The target is a GntR family transcriptional regulator from Acidobacteriaceae, or possibly one domain of it. The site is a mostly helical surface, bordered by loops and a strand, where hydrophobic side chains lie next to a group of arginines.

Target sequence: MTHSLNKRKETVAIDCTMDRESFVPLYLQIKSWLLSKIEAGQLSQGDVIPSETQFTSALRVSRGTVRQALFELRLEGYLVRKKGLGTFIGLSDSNMLRDSRC

The starting design, a 78-residue minibinder: GENDDDDDEEELREIKESMKRYLQKLQRLIDEKGVSDEIKELFEEAKRKFEEFAEKGSGDYDSIFDMIEEVLDKIMDQ

All structures here are computed, and every effect on binding reflects a prediction model's assessment of the interface, not a measurement.

The binder meets the site with two helices. On helix 1, Ser18 hydrogen-bonds to the target's Gln68, Arg21 pairs with its Glu72, and Tyr22 lies against its Phe71 while hydrogen-bonding to Glu72. On helix 3, Phe65, Ile68 and Leu72 gather around that same Phe71, and Asp66, Glu69 and Asp73 form salt bridges with the target's Arg67, Arg74 and Arg81. Each mutant is made from the best design so far, the parent, and compared with it.

The first mutant, Leu26Ala/Arg28Lys, comes out far behind in the prediction. On helix 1, Leu26 only grazes the target's Leu75, and alanine loses even that, while position 28 has no lasting contact either way. The binder shifts, and its Leu72 comes off the target's Arg74. Leu26 may help hold the helices in place, but the two substitutions cannot be judged separately.

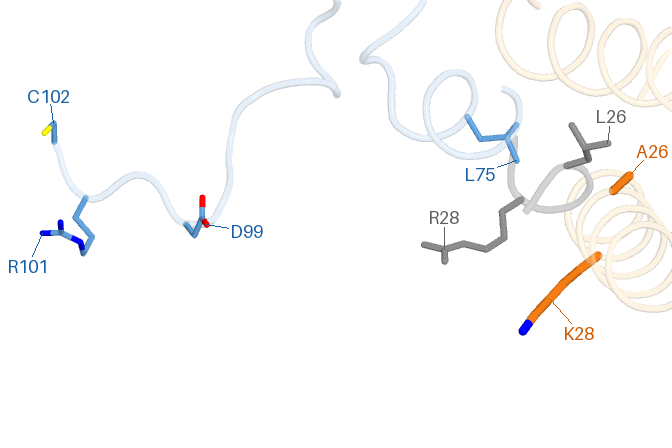
Leu26Ala/Arg28Lys near the target's Leu75, Asp99, Arg101 and Cys102, with old side chains in gray, new ones in orange and target residues in blue. Dashes in these pictures mark polar contacts in a single prediction; only those that persist from model to model count as bonds in the text.

With Glu69Tyr, on helix 3, the modelled interface deteriorates. The glutamate rests on the target's Phe71 and forms salt bridges with both Arg67 and Arg81. Tyrosine keeps Phe71 and adds packing and a backbone hydrogen bond to Arg74, but these apparently do not make up for a negative charge between two arginines.

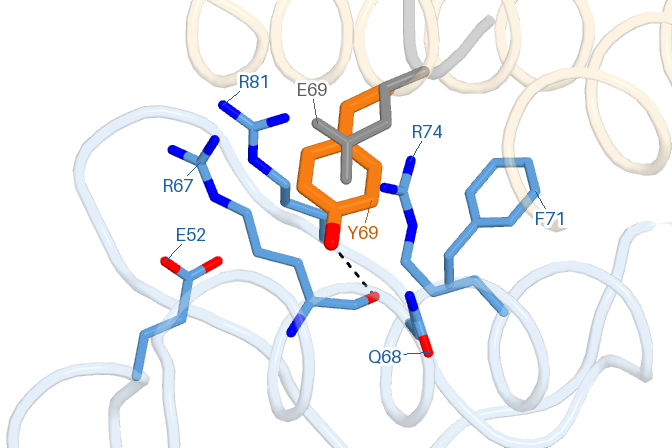
Glu69Tyr with the target's Arg67, Phe71, Arg74 and Arg81.

Tyr22Arg/Asp73Tyr underperforms badly in silico. In the parent, Tyr22 engages the target's Phe71 and Glu72, and Asp73 pairs with its Arg74 and Arg81. The mutant cannot be placed reliably, so its contacts are unknown. Adding a positive charge and removing a negative one is plausibly a poor match for an arginine-rich surface.

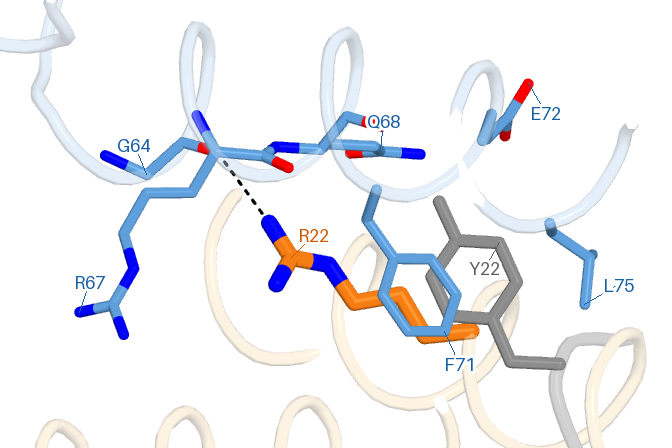
Tyr22Arg with the target's Gln68, Phe71, Glu72 and Leu75.

Asp8Glu/Val35Ala comes out ahead in the prediction and becomes the parent. Position 8 is on helix 1 and position 35 is in a loop, and neither holds a stable contact with the target before or after. The contacts do not explain the gain, and both substitutions are carried forward.

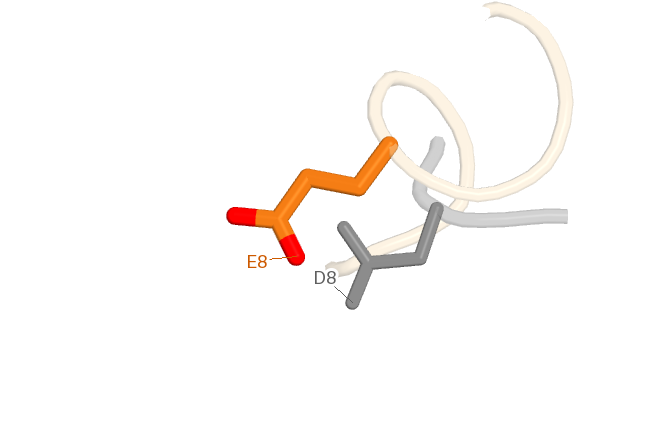
Asp8Glu, with the old binder laid onto the new pose and no target residue near enough to draw.

Tyr22Leu/Leu29Tyr underperforms this new parent in silico. Tyr22 here packs against the target's Phe71, Glu72 and Leu75, and hydrogen-bonds to Glu72 and the backbone of Gln68. Leucine retains the Phe71 and Glu72 packing but has no hydroxyl for those bonds. Further along helix 1, position 29 trades packing against the target's Leu97 for a faint touch on Met96. The target's Phe71 also gains the binder's Leu26 as a neighbor and loses Phe65. Either substitution could be responsible.

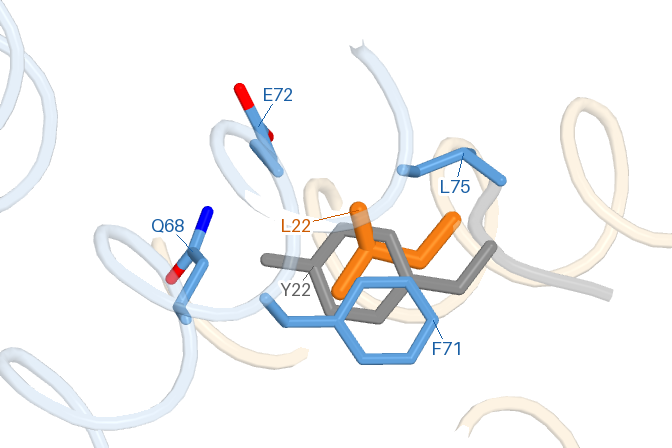
Tyr22Leu beside the target's Gln68, Phe71, Glu72 and Leu75.

In Tyr22Gln/Glu69Phe, the modelled interface deteriorates. Glutamine keeps only the contact with the target's Phe71, while Phe69 exchanges two salt bridges for packing against Leu70, Phe71 and Arg81. The binder settles differently, bringing its Lys25 into a salt bridge with the target's Glu72 but breaking the hydrogen bond from its Glu11 to the target's Ser62. The new contacts seem a poor trade for the polar ones lost.

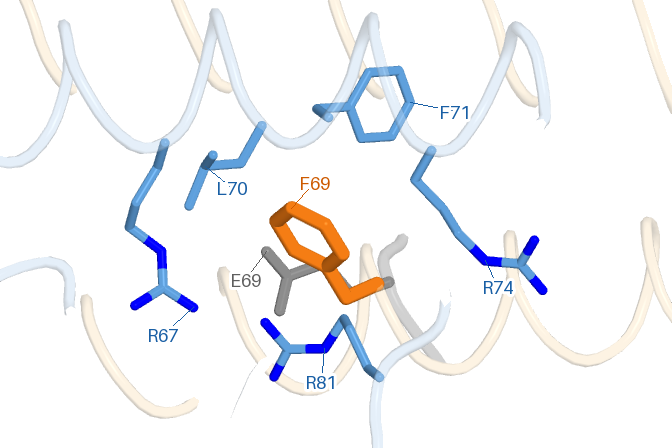
Glu69Phe among the target's Arg67, Leu70, Phe71, Arg74 and Arg81.

Glu14His/Asp62Tyr falls behind in the prediction. On helix 1, Glu14 only brushes the target's Pro25, Tyr27 and Gln68, whereas histidine sits against the first two and makes a backbone hydrogen bond to the third. On helix 3, Asp62 gives up salt bridges with the target's Arg63 and Arg67. The tyrosine instead lies against Arg63 and Gly64, with backbone-mediated hydrogen bonds to Gly64 and Arg67. The lost charge may outweigh the added packing, though this pair alone cannot show it.

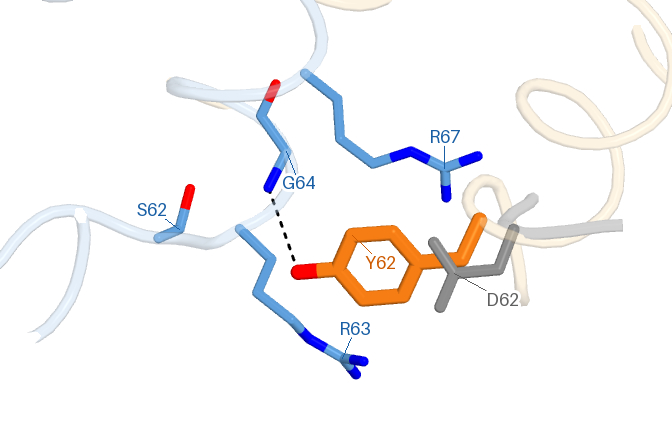
Asp62Tyr with the target's Ser62, Arg63, Gly64 and Arg67.

Tyr22His, a single substitution, underperforms in silico. The smaller ring packs against the target's Gln68, Phe71 and Glu72, but misses Leu75 and makes neither of tyrosine's hydrogen bonds. This suggests that a ring is not enough here, and that tyrosine's reach and hydroxyl matter.

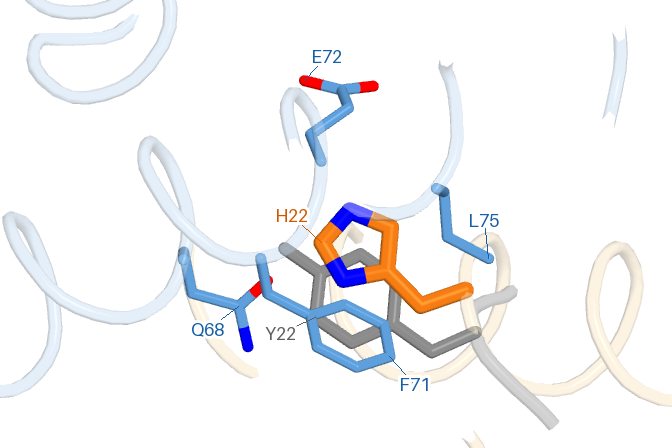
Tyr22His facing the target's Gln68, Phe71, Glu72 and Leu75.

With Glu14His alone, the modelled interface improves, and this mutant becomes the parent. Histidine again lies against the target's Pro25 and Tyr27, with a backbone hydrogen bond to Gln68. Proline and tyrosine are good partners for a flat ring, which probably compensates for lost packing between the binder's Ser18 and Gln68, and between its Phe65 and Phe71. The result also points to Asp62Tyr as the liability in the earlier pair.

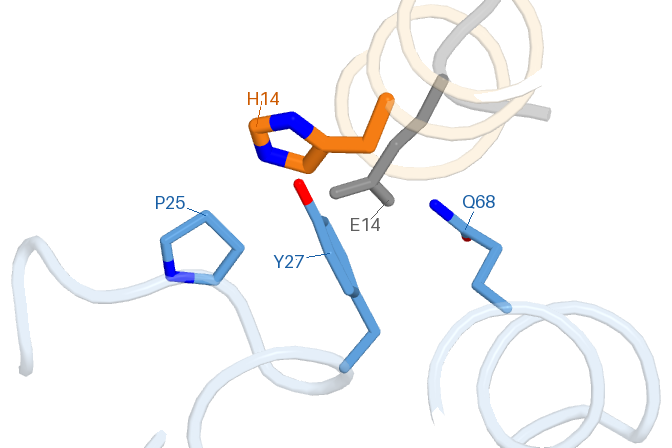
Glu14His beside the target's Pro25, Tyr27 and Gln68.

Tyr22Arg/Asp62Asn lands far behind in the prediction. Arg22 lies along the target's Gln68 and Phe71 and bonds to the backbone of Arg67, but loses Glu72 and Leu75. Asp62 has a salt bridge and a backbone hydrogen bond to the target's Arg67, which asparagine hardly reaches. The binder's His14 also loses Pro25 and its bond to Gln68, so the disruption appears to spread along helix 1.

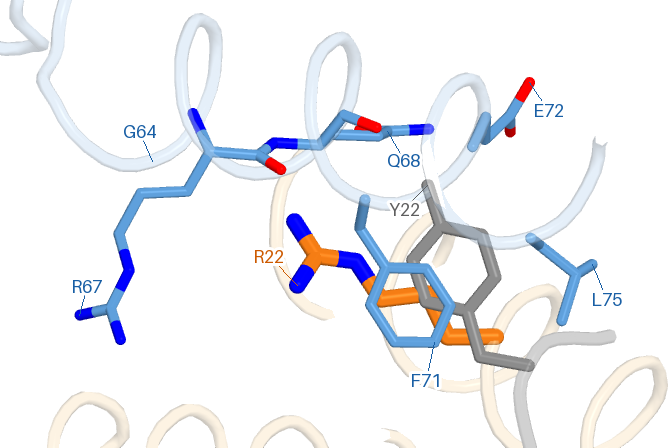
Tyr22Arg with the target's Arg67, Gln68, Phe71, Glu72 and Leu75.

On its own, Glu69Phe underperforms in silico. The ring packs broadly against the target's Arg67, Leu70, Phe71 and Arg74, and the change removes a negative charge close to its Glu52. Yet the salt bridges to Arg67 and Arg81 go too. As with tyrosine at this position, charge pairing seems to be worth more than extra packing.

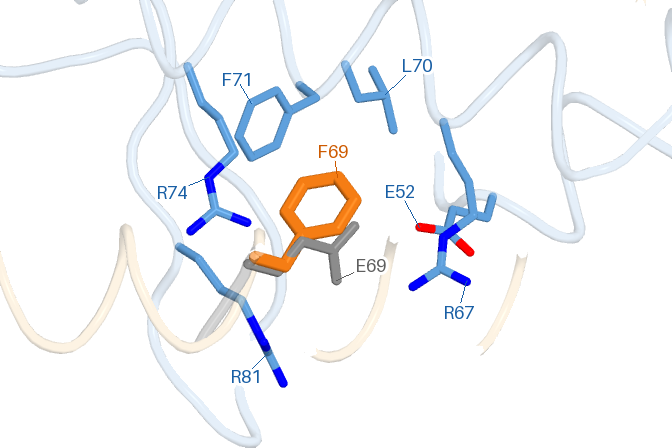
Glu69Phe with the target's Glu52, Arg67, Leu70, Phe71, Arg74 and Arg81.

For Asp7Glu/Glu69Phe, the modelled interface deteriorates sharply. Position 7 on helix 1, previously without a stable partner, gains a salt bridge to the target's Arg20. Phe69 again forfeits both of its position's bridges and rests on the target's Arg67, Leu70 and Phe71. A peripheral salt bridge apparently cannot replace the central ones, although the contacts do not clearly explain the size of the drop.

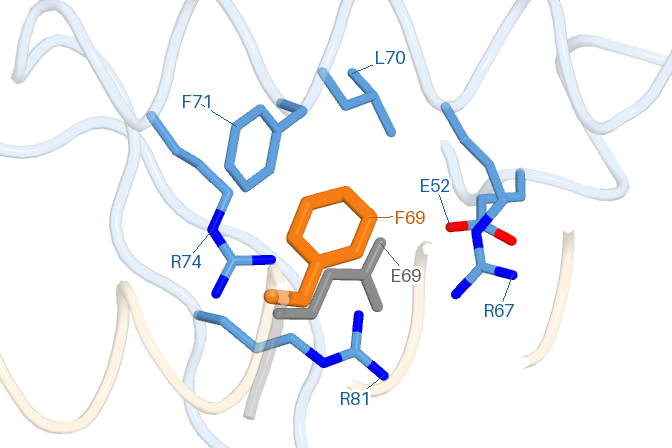
Glu69Phe near the target's Arg67, Leu70, Phe71 and Arg81.

Tyr22Phe/Glu69Phe trails the parent by a wide margin in the prediction. Phe22 packs against the target's Gln68, Phe71 and Glu72 but lacks the hydroxyl and its hydrogen bonds, while Phe69 contacts only Phe71. The binder's His14, Tyr61 and Asp62 each lose a contact as well. Removing polar anchors from both helices probably loosens the whole arrangement.

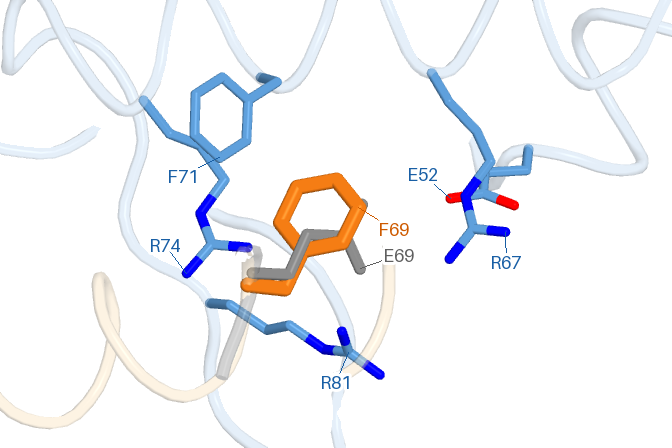
Glu69Phe with the target's Glu52, Arg67, Phe71, Arg74 and Arg81.

Asp66Gln/Leu72Tyr, both on helix 3, underperforms heavily in silico. Glutamine reduces a salt bridge with the target's Arg67 to a glancing contact. Tyr72 keeps leucine's packing against Phe71 and Leu75, but swaps packing against Arg74 for a hydrogen bond to its backbone. The binder's Glu69 gains a bridge to Arg74, while its His14, Ile15 and Tyr61 lose contacts. Lost charge, added bulk or both could be at fault.

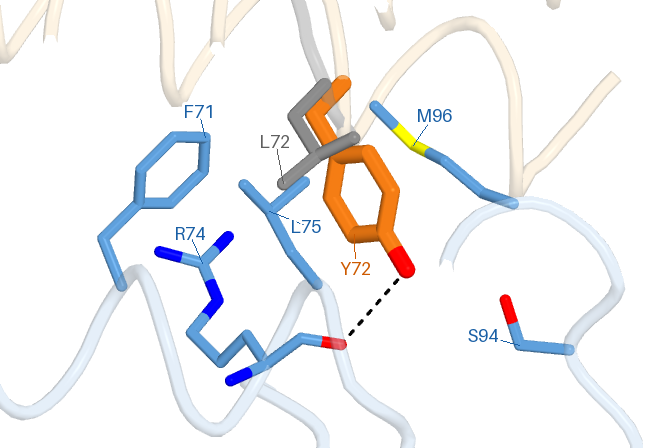
Leu72Tyr beside the target's Phe71, Arg74, Leu75 and Met96.

With Glu32Ile/Phe65Lys, the modelled interface deteriorates greatly. Position 32 on helix 1 gains only a light touch on the target's Leu97. Phe65 packs against the target's Arg67 and Gln68, whereas lysine merely skims Gly64 and Arg67, perhaps repelled by the arginine. The binder moves, and losses reach helix 1, including the salt bridge from Arg21 to the target's Glu72. Phe65Lys is a plausible cause, but it is not tested alone.

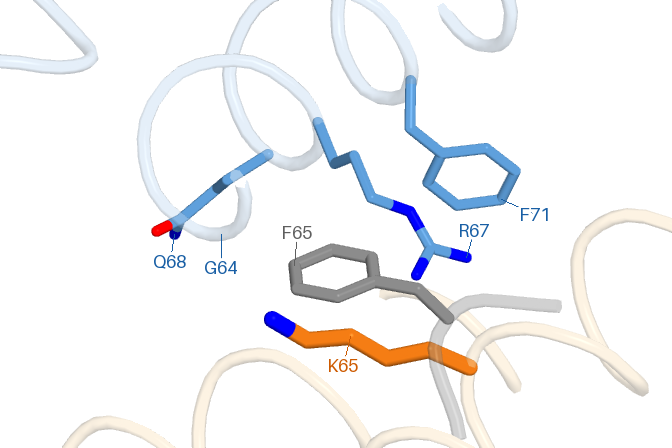
Phe65Lys with the target's Gly64, Arg67, Gln68 and Phe71.

His14Phe/Asp62Asn comes out about level in the prediction, so the parent stays. Phenylalanine preserves the packing against the target's Pro25 and Tyr27 without the backbone bond to Gln68. Asn62 keeps the backbone hydrogen bond to the target's Arg67 and replaces the salt bridge with another hydrogen bond. Both substitutions may be tolerated, or their effects may cancel.

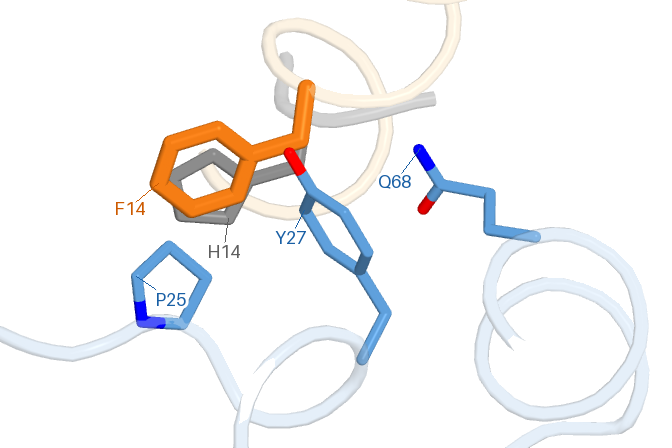
His14Phe beside the target's Pro25, Tyr27 and Gln68.

The best design is therefore Asp8Glu/Glu14His/Val35Ala, which far outperforms the starting design in silico and has a confidently predicted interface.

Final sequence: GENDDDDEEEELRHIKESMKRYLQKLQRLIDEKGASDEIKELFEEAKRKFEEFAEKGSGDYDSIFDMIEEVLDKIMDQ

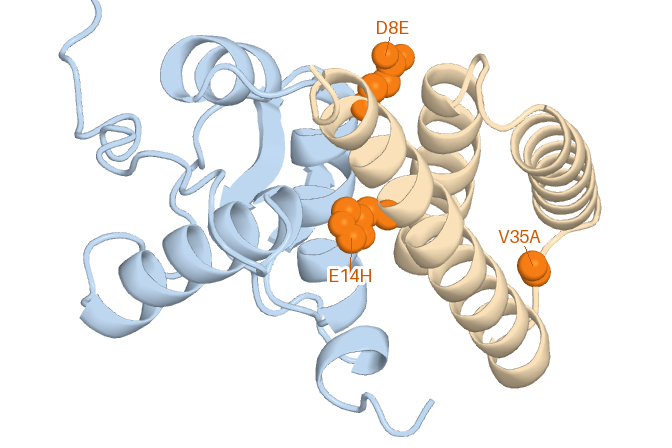
The final complex, with the target in pale blue, the binder in pale orange and side chains that differ from the start as orange spheres.

Against this target, the predictions favor a hydrophobic center flanked by specific polar contacts. The binder's Tyr22, Ile68 and Leu72 cover the patch formed by the target's Phe71 and Leu75, while its Phe65 lies against Arg67 and Gln68. Position 22 does best as tyrosine, which both packs and hydrogen-bonds. Every mutant replacing it falls behind, though only histidine is tested alone. Position 14 favors a ring against the target's Pro25 and Tyr27, with histidine directly supported and phenylalanine a possible alternative.

Along helix 3, the predictions favor acidic side chains at 62, 66, 69 and 73, facing the target's Arg67, Arg74 and Arg81. The evidence is firmest for Glu69, while position 62 may also accept asparagine. They disfavor trading these acids for aromatic rings, even where packing increases. On the weaker evidence of paired substitutions, they also disfavor positive charge at binder positions 22 and 65, a smaller side chain at 26 and a bulkier one at 72.